Side-chain replacements in a minibinder designed against Elongin-B

The target was Elongin-B, with the sequence: MDVFLMIRRQKTTIFTDAKENTTVAELKRMIEGILKVQPVDQRLYNQDNDVMEDDSTLQDYGVTVSTAKAQAPAQLGLTFRNEVGDFETLDMTPYSAPPDLPEVMKNQEASNGQEQVA

The starting binder had the sequence: GEESEEEEENNIYFPTPYDGDKDGGSVTVNAETYEEFMNVLEKRKEILKKKKASKRALRILEVMVSAFRKEYGSGNPEVQKLIKEALEAIKQQ

Predicted structure:
Amino acid sequence: MDVFLMIRRQKTTIFTDAKENTTVAELKRMIEGILKVQPVDQRLYNQDNDVMEDDSTLQDYGVTVSTAKAQAPAQLGLTFRNEVGDFETLDMTPYSAPPDLPEVMKNQEASNGQEQVA
Amino acid sequence: GEESEEEEENNIYFPTPYDGDKDGGSVTVNAETYEEFMNVLEKRKEILKKKKASKRALRILEVMVSAFRKEYGSGNPEVQKLIKEALEAIKQQ
Repeated sequence: MDVFLMIRRQKTTIFTDAKENTTVAELKRMIEGILKVQPVDQRLYNQDNDVMEDDSTLQDYGVTVSTAKAQAPAQLGLTFRNEVGDFETLDMTPYSAPPDLPEVMKNQEASNGQEQVA
Repeated sequence: GEESEEEEENNIYFPTPYDGDKDGGSVTVNAETYEEFMNVLEKRKEILKKKKASKRALRILEVMVSAFRKEYGSGNPEVQKLIKEALEAIKQQ
């Protein structure tokens, strides 16, 4: 039973798979293999920003084969412990958006809405 | 020979994109802007034309492309074209 994950921290995104019954601790060990940070220095967050406990499974936090599909992976947050031992601020902001079509082309369909004060 | 000589480094970090590894073809993207992400995707498309990847690595790369399409895909024809080309490159492995 494969679930698909998008794990975000700051400028880093990890795309990977797991099982519904994968524990949070196991996921942190996978992250350790990639990012070289020990699990004790990691904090994972589900899409509701709940801190995910090591002994719980992905399924316990709503990550299932029906919600975490390859075309729509579950997004998890990740923070690391900083130099003084506190966890950093969670950064789950999307990447910057691409520019839209040139304004001339947009005038044909949305001329009334975006730039108006009214 | 010649297929590996123009190897390049970018913001995508495959821990081990080949078959049989413990990280299973996870895709790590280190990018904060749309342009950085698009450059990474273009480089990966070109690498796939030259180099076989494992089935798991291809599936995870498809996950990356799908997530990127969901995030950026509706407003820009250049983005839509590159996403389509990346998906075709993945399928042709």

All structures and outcomes described here were computed predictions, not measurements.

The first step made the binder replacements V27I and E32V. V27 had formed a backbone hydrogen bond with target F15, and loop residue E32 a salt bridge with target K11. With both, the predicted association seemed to improve, and the variant became the parent sequence, the best design so far. I27 added packing against target F15, while V32 lay against target K11, T93 and Y95 and bonded through its backbone to target S96. These gains probably outweighed the loss of the salt bridge and some packing elsewhere.

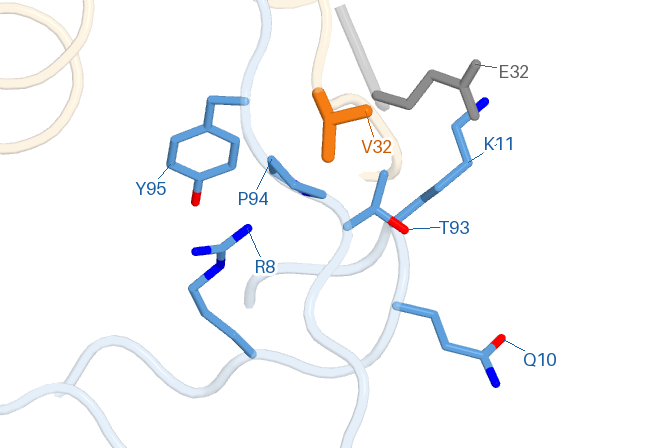
E32V beside target K11, T93 and Y95, with the old side chain gray, the new one orange and target residues blue. Each close-up shows one of several predicted models, with close polar atoms joined by dashes; a bond that most other predictions lack is treated as absent in the text.

The next step introduced T28W and N30L in the binder's first strand, where T28 had rested on target I34 and N30 had grazed target K11 and T12. Relative to the parent sequence, the pair was predicted to be highly detrimental to binding and was discarded. The variant could not be placed reliably, perhaps because the larger side chains crowded the paired strands.

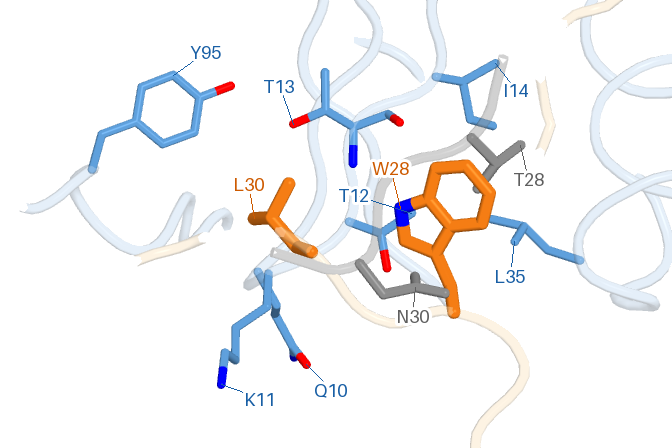
T28W and N30L overlaid on the earlier pose, near target K11, T12 and I14.

I12L, S26L, A31V and Y72F followed. I12 had lacked steady contact, S26 had touched target T16, A31 had paired with the target's K11 backbone, and Y72 had contacted target S96 and A97. When these replacements were made, predicted binding went up greatly, and all were retained. In a shifted pose, L26 reached target I14, T16, M30 and I34, V31 kept the backbone bond, and L12 remained uninvolved. F72 and binder F68 settled against target Y95. Burial of nonpolar surface plausibly helped, although no replacement was tested alone.

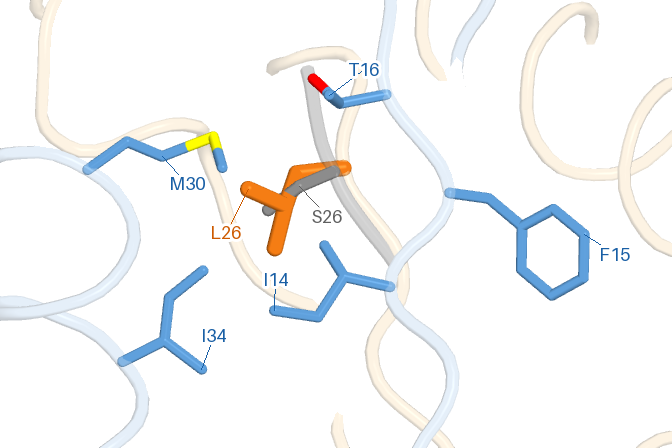
S26L with target I14, T16, M30 and I34.

The fourth step combined G24D, Y34P and A67V. G24 had made no lasting contact, Y34 had touched target P99, and A67, in the second helix, had met target M6 and F15. The combination was of interest because it improved modelled binding, and it became the parent sequence. As the pose shifted, V67 additionally reached target P73, whereas D24 stayed free and P34 only brushed target S96. Valine may have filled the hydrophobic site more fully, but its effect was not isolated.

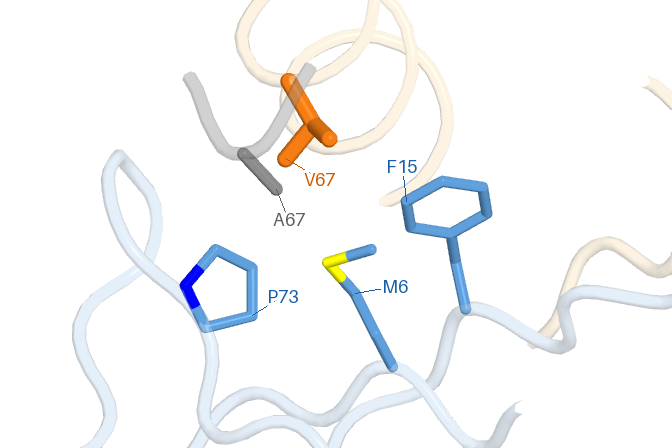
A67V with target M6, F15 and P73.

Evaluated next were D23E, I60L and F72R. D23 had had no regular partner, I60 had covered target F4, F15, T16 and D17, and F72 had leaned on target Y95. The result was a far looser predicted binder than the parent sequence, which was kept. No dependable pose emerged. Altered branching at position 60, or a charge at 72, may have disturbed packing against the target's aromatic rings.

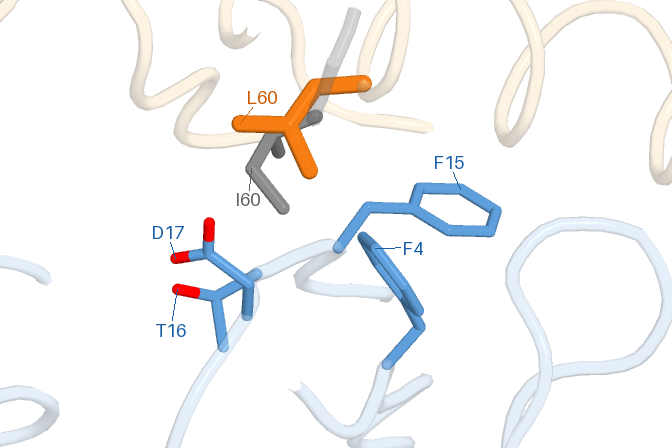
I60L with target F4, F15, T16 and D17.

The sixth step comprised I27L, M64I, R69K and S74G. I27 and M64 had both contacted target F15, while the others had no steady partners. With these replacements, the computed association seemed to deteriorate sharply, and they were dropped. L27 and I64 still met target F15, but binder G25 lost its hydrogen bond to target T16, and binder L26 left target I34. Reshaping the side chains around that ring possibly displaced the strand.

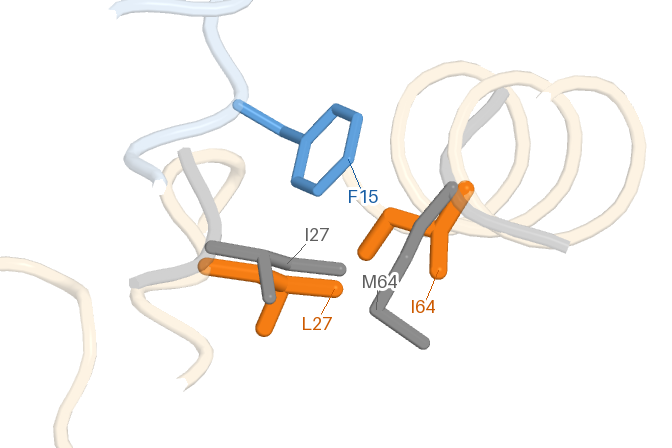
I27L and M64I around target F15.

P17R and T28K altered a loop proline without stable target contact and a threonine lying on target I14 and I34. The prediction marked them as likely to be very harmful to binding, and the parent sequence stood. R17 grazed target R29, while K28 left target I14 and lay against target T12, I34 and L35. This largely nonpolar patch may have accommodated a charge poorly.

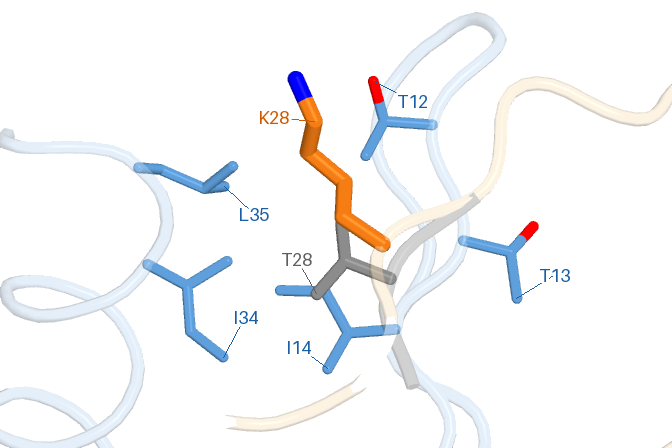
T28K among target T12, I14, I34 and L35.

The eighth step made L26F, V29A and G75F. L26 had packed against target T16, M30 and I34, V29 had paired with the target's T13 backbone, and G75 had been free. Once they were made, expected binding fell steeply, and none was kept. F75 reached target P99, but F26 had no steady contact and A29 lost the backbone bond, suggesting that peripheral packing could not compensate for a loosened strand.

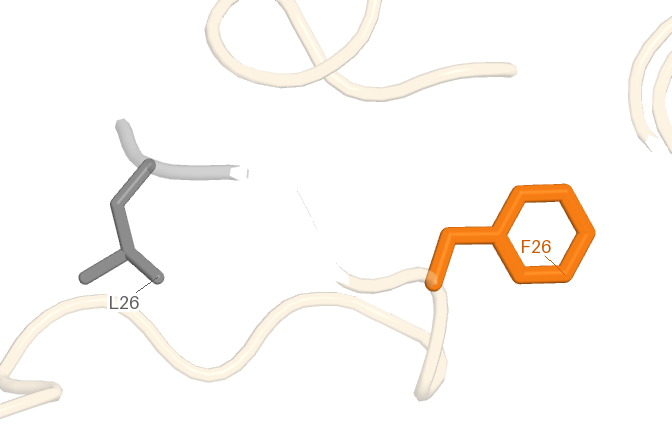
L26F, with the old binder laid onto the new pose and no target residue close enough to draw.

T28I, V29Y and E71L came next. T28 had touched target I14 and I34, V29 had bonded to target T13, and E71 had rested on target Y95. The set was notable for severely impairing predicted binding and was set aside. Those contacts all survived, and Y29 added packing against target T13 and F15. The pose shifted and binder K70 lost its bond to target Q71, but the contacts did not readily explain so large a decline.

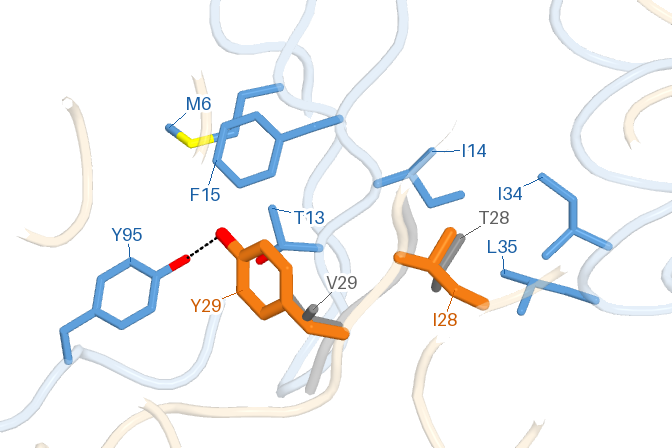
V29Y and T28I with target T13, I14, F15 and I34.

Under evaluation in the tenth step were E36D, R69L and E71R. E36, in the first helix, had formed a salt bridge with target K11, R69 had been unengaged, and E71 had touched target Y95. The variant was modelled as a much looser binder and was not adopted. R71 still met target Y95, but binder V32 no longer did, and neither D36 nor L69 held a contact. Aspartate was perhaps too short to maintain the bridge.

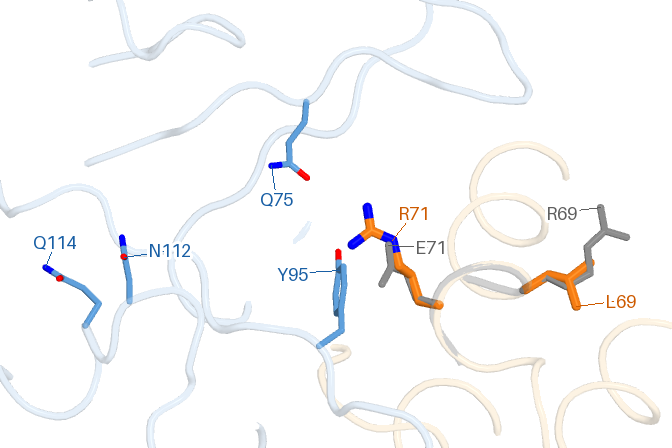
E71R and R69L with target Q75, Y95, N112 and Q114.

The following step joined P34K, R56I, R69K and K70G. P34 had brushed target S96, R56 had formed a salt bridge with target D17, R69 had lacked a partner, and K70 had bonded to the target's Q71 backbone. With these changes, the predicted association appeared to weaken greatly, leaving the parent sequence in place. The pose was uncertain, but removing polar contacts and putting flexible glycine in a helix could both have contributed.

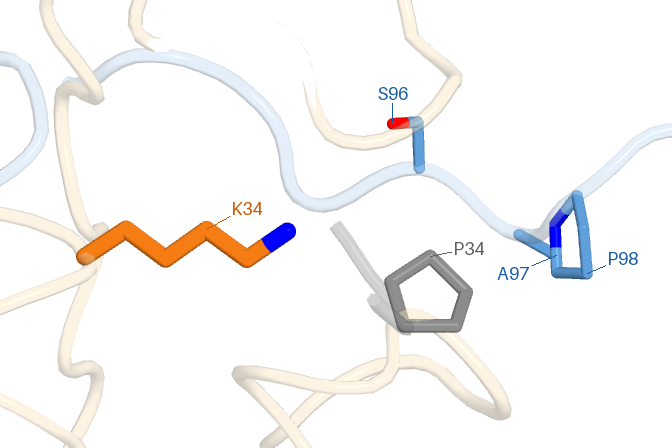
P34K overlaid on the earlier pose, beside target S96, A97 and P98.

The twelfth step introduced V29L, R69T, K70T and E71M. V29, K70 and E71 had contacted target T13, Q71 and Y95, respectively, and R69 nothing consistently. Against the parent sequence, the set was computed to be strongly detrimental to binding and was rejected. No reliable arrangement was found. Adjacent threonines, whose branched side chains suit helices poorly, might have unsettled the second helix.

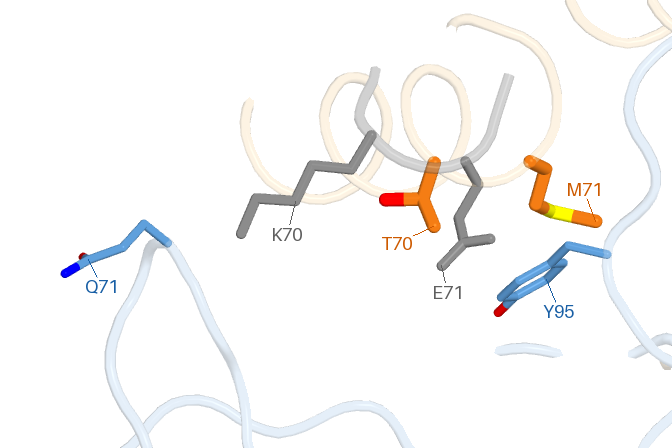
K70T and E71M overlaid on the earlier pose, near target Q71 and Y95.

L26Q, P34G and F72S were then tried. L26 had sat against target T16, M30 and I34, P34 near target S96, and F72 against target Y95. On making them, modelled binding went down substantially, and they were not carried forward. Q26 and S72 held no steady contacts, and G34 only skimmed target S96 and P98. The polar side chains were presumably poor substitutes at hydrophobic sites.

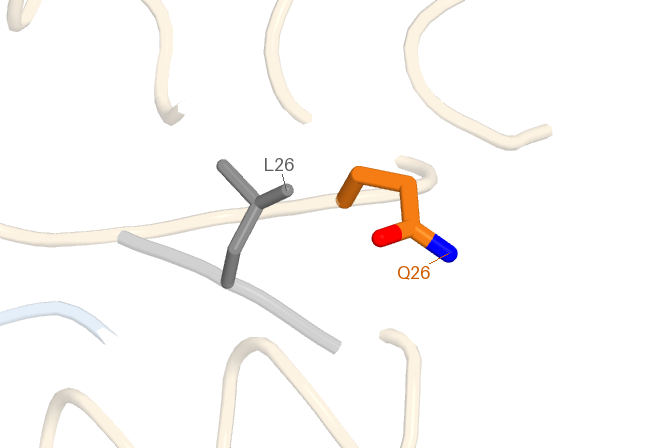
L26Q, with the old binder superposed on the new pose and no target residue within drawing range.

The fourteenth step made T28S, V29H, V31Y and G75H. T28 had covered target I14 and I34, V29 and V31 had bonded to the target backbone at T13 and K11, and G75 had been unengaged. The variant merited attention for its greatly reduced predicted binding, and the parent sequence remained. Y31 packed against target T13 and F15, but both backbone bonds disappeared, S28 and H29 made only glancing contacts, and H75 stayed free. Disrupted strand pairing was a likely cause.

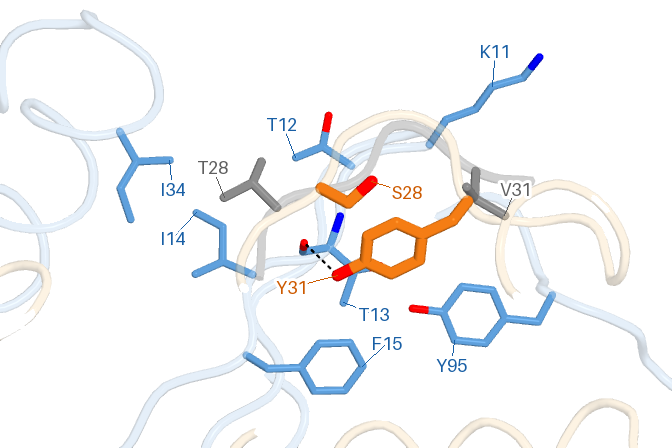
T28S and V31Y with target K11, T12, T13 and F15.

Next assessed were I27T, R59Q, E71R and F72Y. I27 had bonded to target F15, R59 had bridged to target D2 and touched target F4, and E71 and F72 had shared target Y95. The resulting binder was predicted to be far looser and was discarded. In a different pose, T27 disengaged, Q59 met target F4 and A70, R71 stayed on target Y95, and Y72 grazed target P98 and P99. The lost backbone bond and salt bridge may both have mattered.

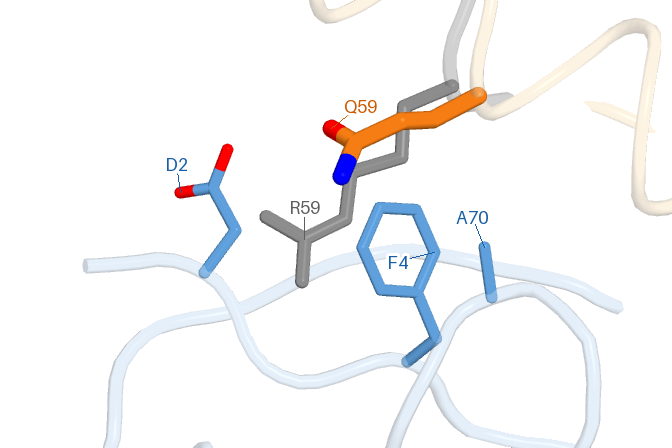
R59Q near target D2, F4 and A70, with the old binder laid onto the new pose.

The sixteenth step combined L26I, I27F, E36L and R59H. L26 had touched target T16, M30 and I34, I27 had paired with target F15, and E36 and R59 had formed salt bridges with target K11 and D2. With this set, the modelled association seemed to worsen drastically, and it was dropped. No trustworthy pose resulted, possibly because the strand was reshaped while complementary charges were removed.

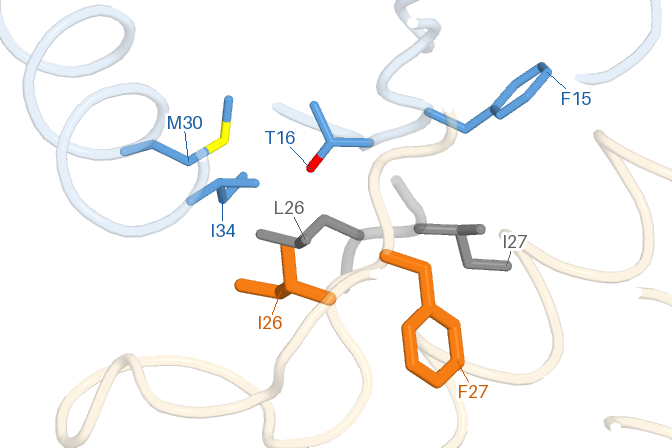
L26I and I27F overlaid on the earlier pose, with target F15, T16, M30 and I34.

Another step introduced E36I, I60Y, M64F and N76R. E36 had paired with target K11, I60 and M64 had both pressed on target F15, and N76 had lacked steady contact. Relative to the parent sequence, these were expected to be very damaging to binding and were not retained. The binder could not be positioned with confidence, and the added rings may have overfilled the space around target F15.

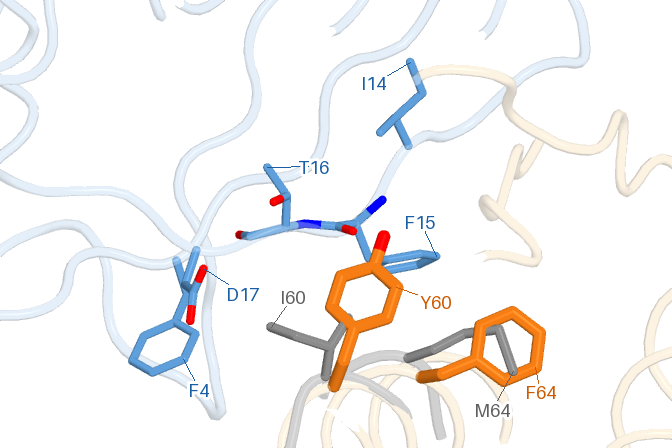
I60Y and M64F overlaid on the earlier pose, near target F4 and F15.

The best design overall arose at the fourth step and carried I12L, G24D, S26L, V27I, A31V, E32V, Y34P, A67V and Y72F. Its interface was confidently modelled, and its predicted binding far exceeded that of the starting binder.

Its sequence was: GEESEEEEENNLYFPTPYDGDKDDGLITVNVVTPEEFMNVLEKRKEILKKKKASKRALRILEVMVSVFRKEFGSGNPEVQKLIKEALEAIKQQ

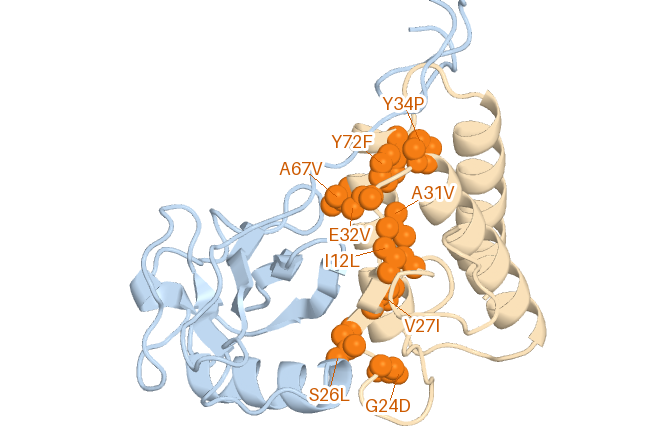
The final complex, with the target pale blue, the binder pale orange and side chains differing from the start as orange spheres.

The predictions favored a binder strand paired through the backbone at positions 27, 29 and 31 with target F15, T13 and K11. Its preferred side chains were of modest size: leucine at 26 against target M30 and I34, isoleucine at 27, threonine at 28, and valine at 29 and in the adjoining loop at 31 and 32. In the second helix, they favored nonpolar I60, V63, M64 and V67 over the target patch formed by F4, M6, F15 and P73, with aromatic F68 and F72 against target Y95. Binder E36, R56 and R59 supplied charges complementary to target K11, D17 and D2, and binder K70 bonded to the target's Q71 backbone.

The predictions disfavored variants that placed aromatic bulk along the strand or at positions 60 and 64, put polar residues at 26 or 72, or removed the salt bridges. Even conservative exchanges around target F15 appeared in poorly ranked variants. Because every step combined replacements, these preferences remained inferences from groups of changes.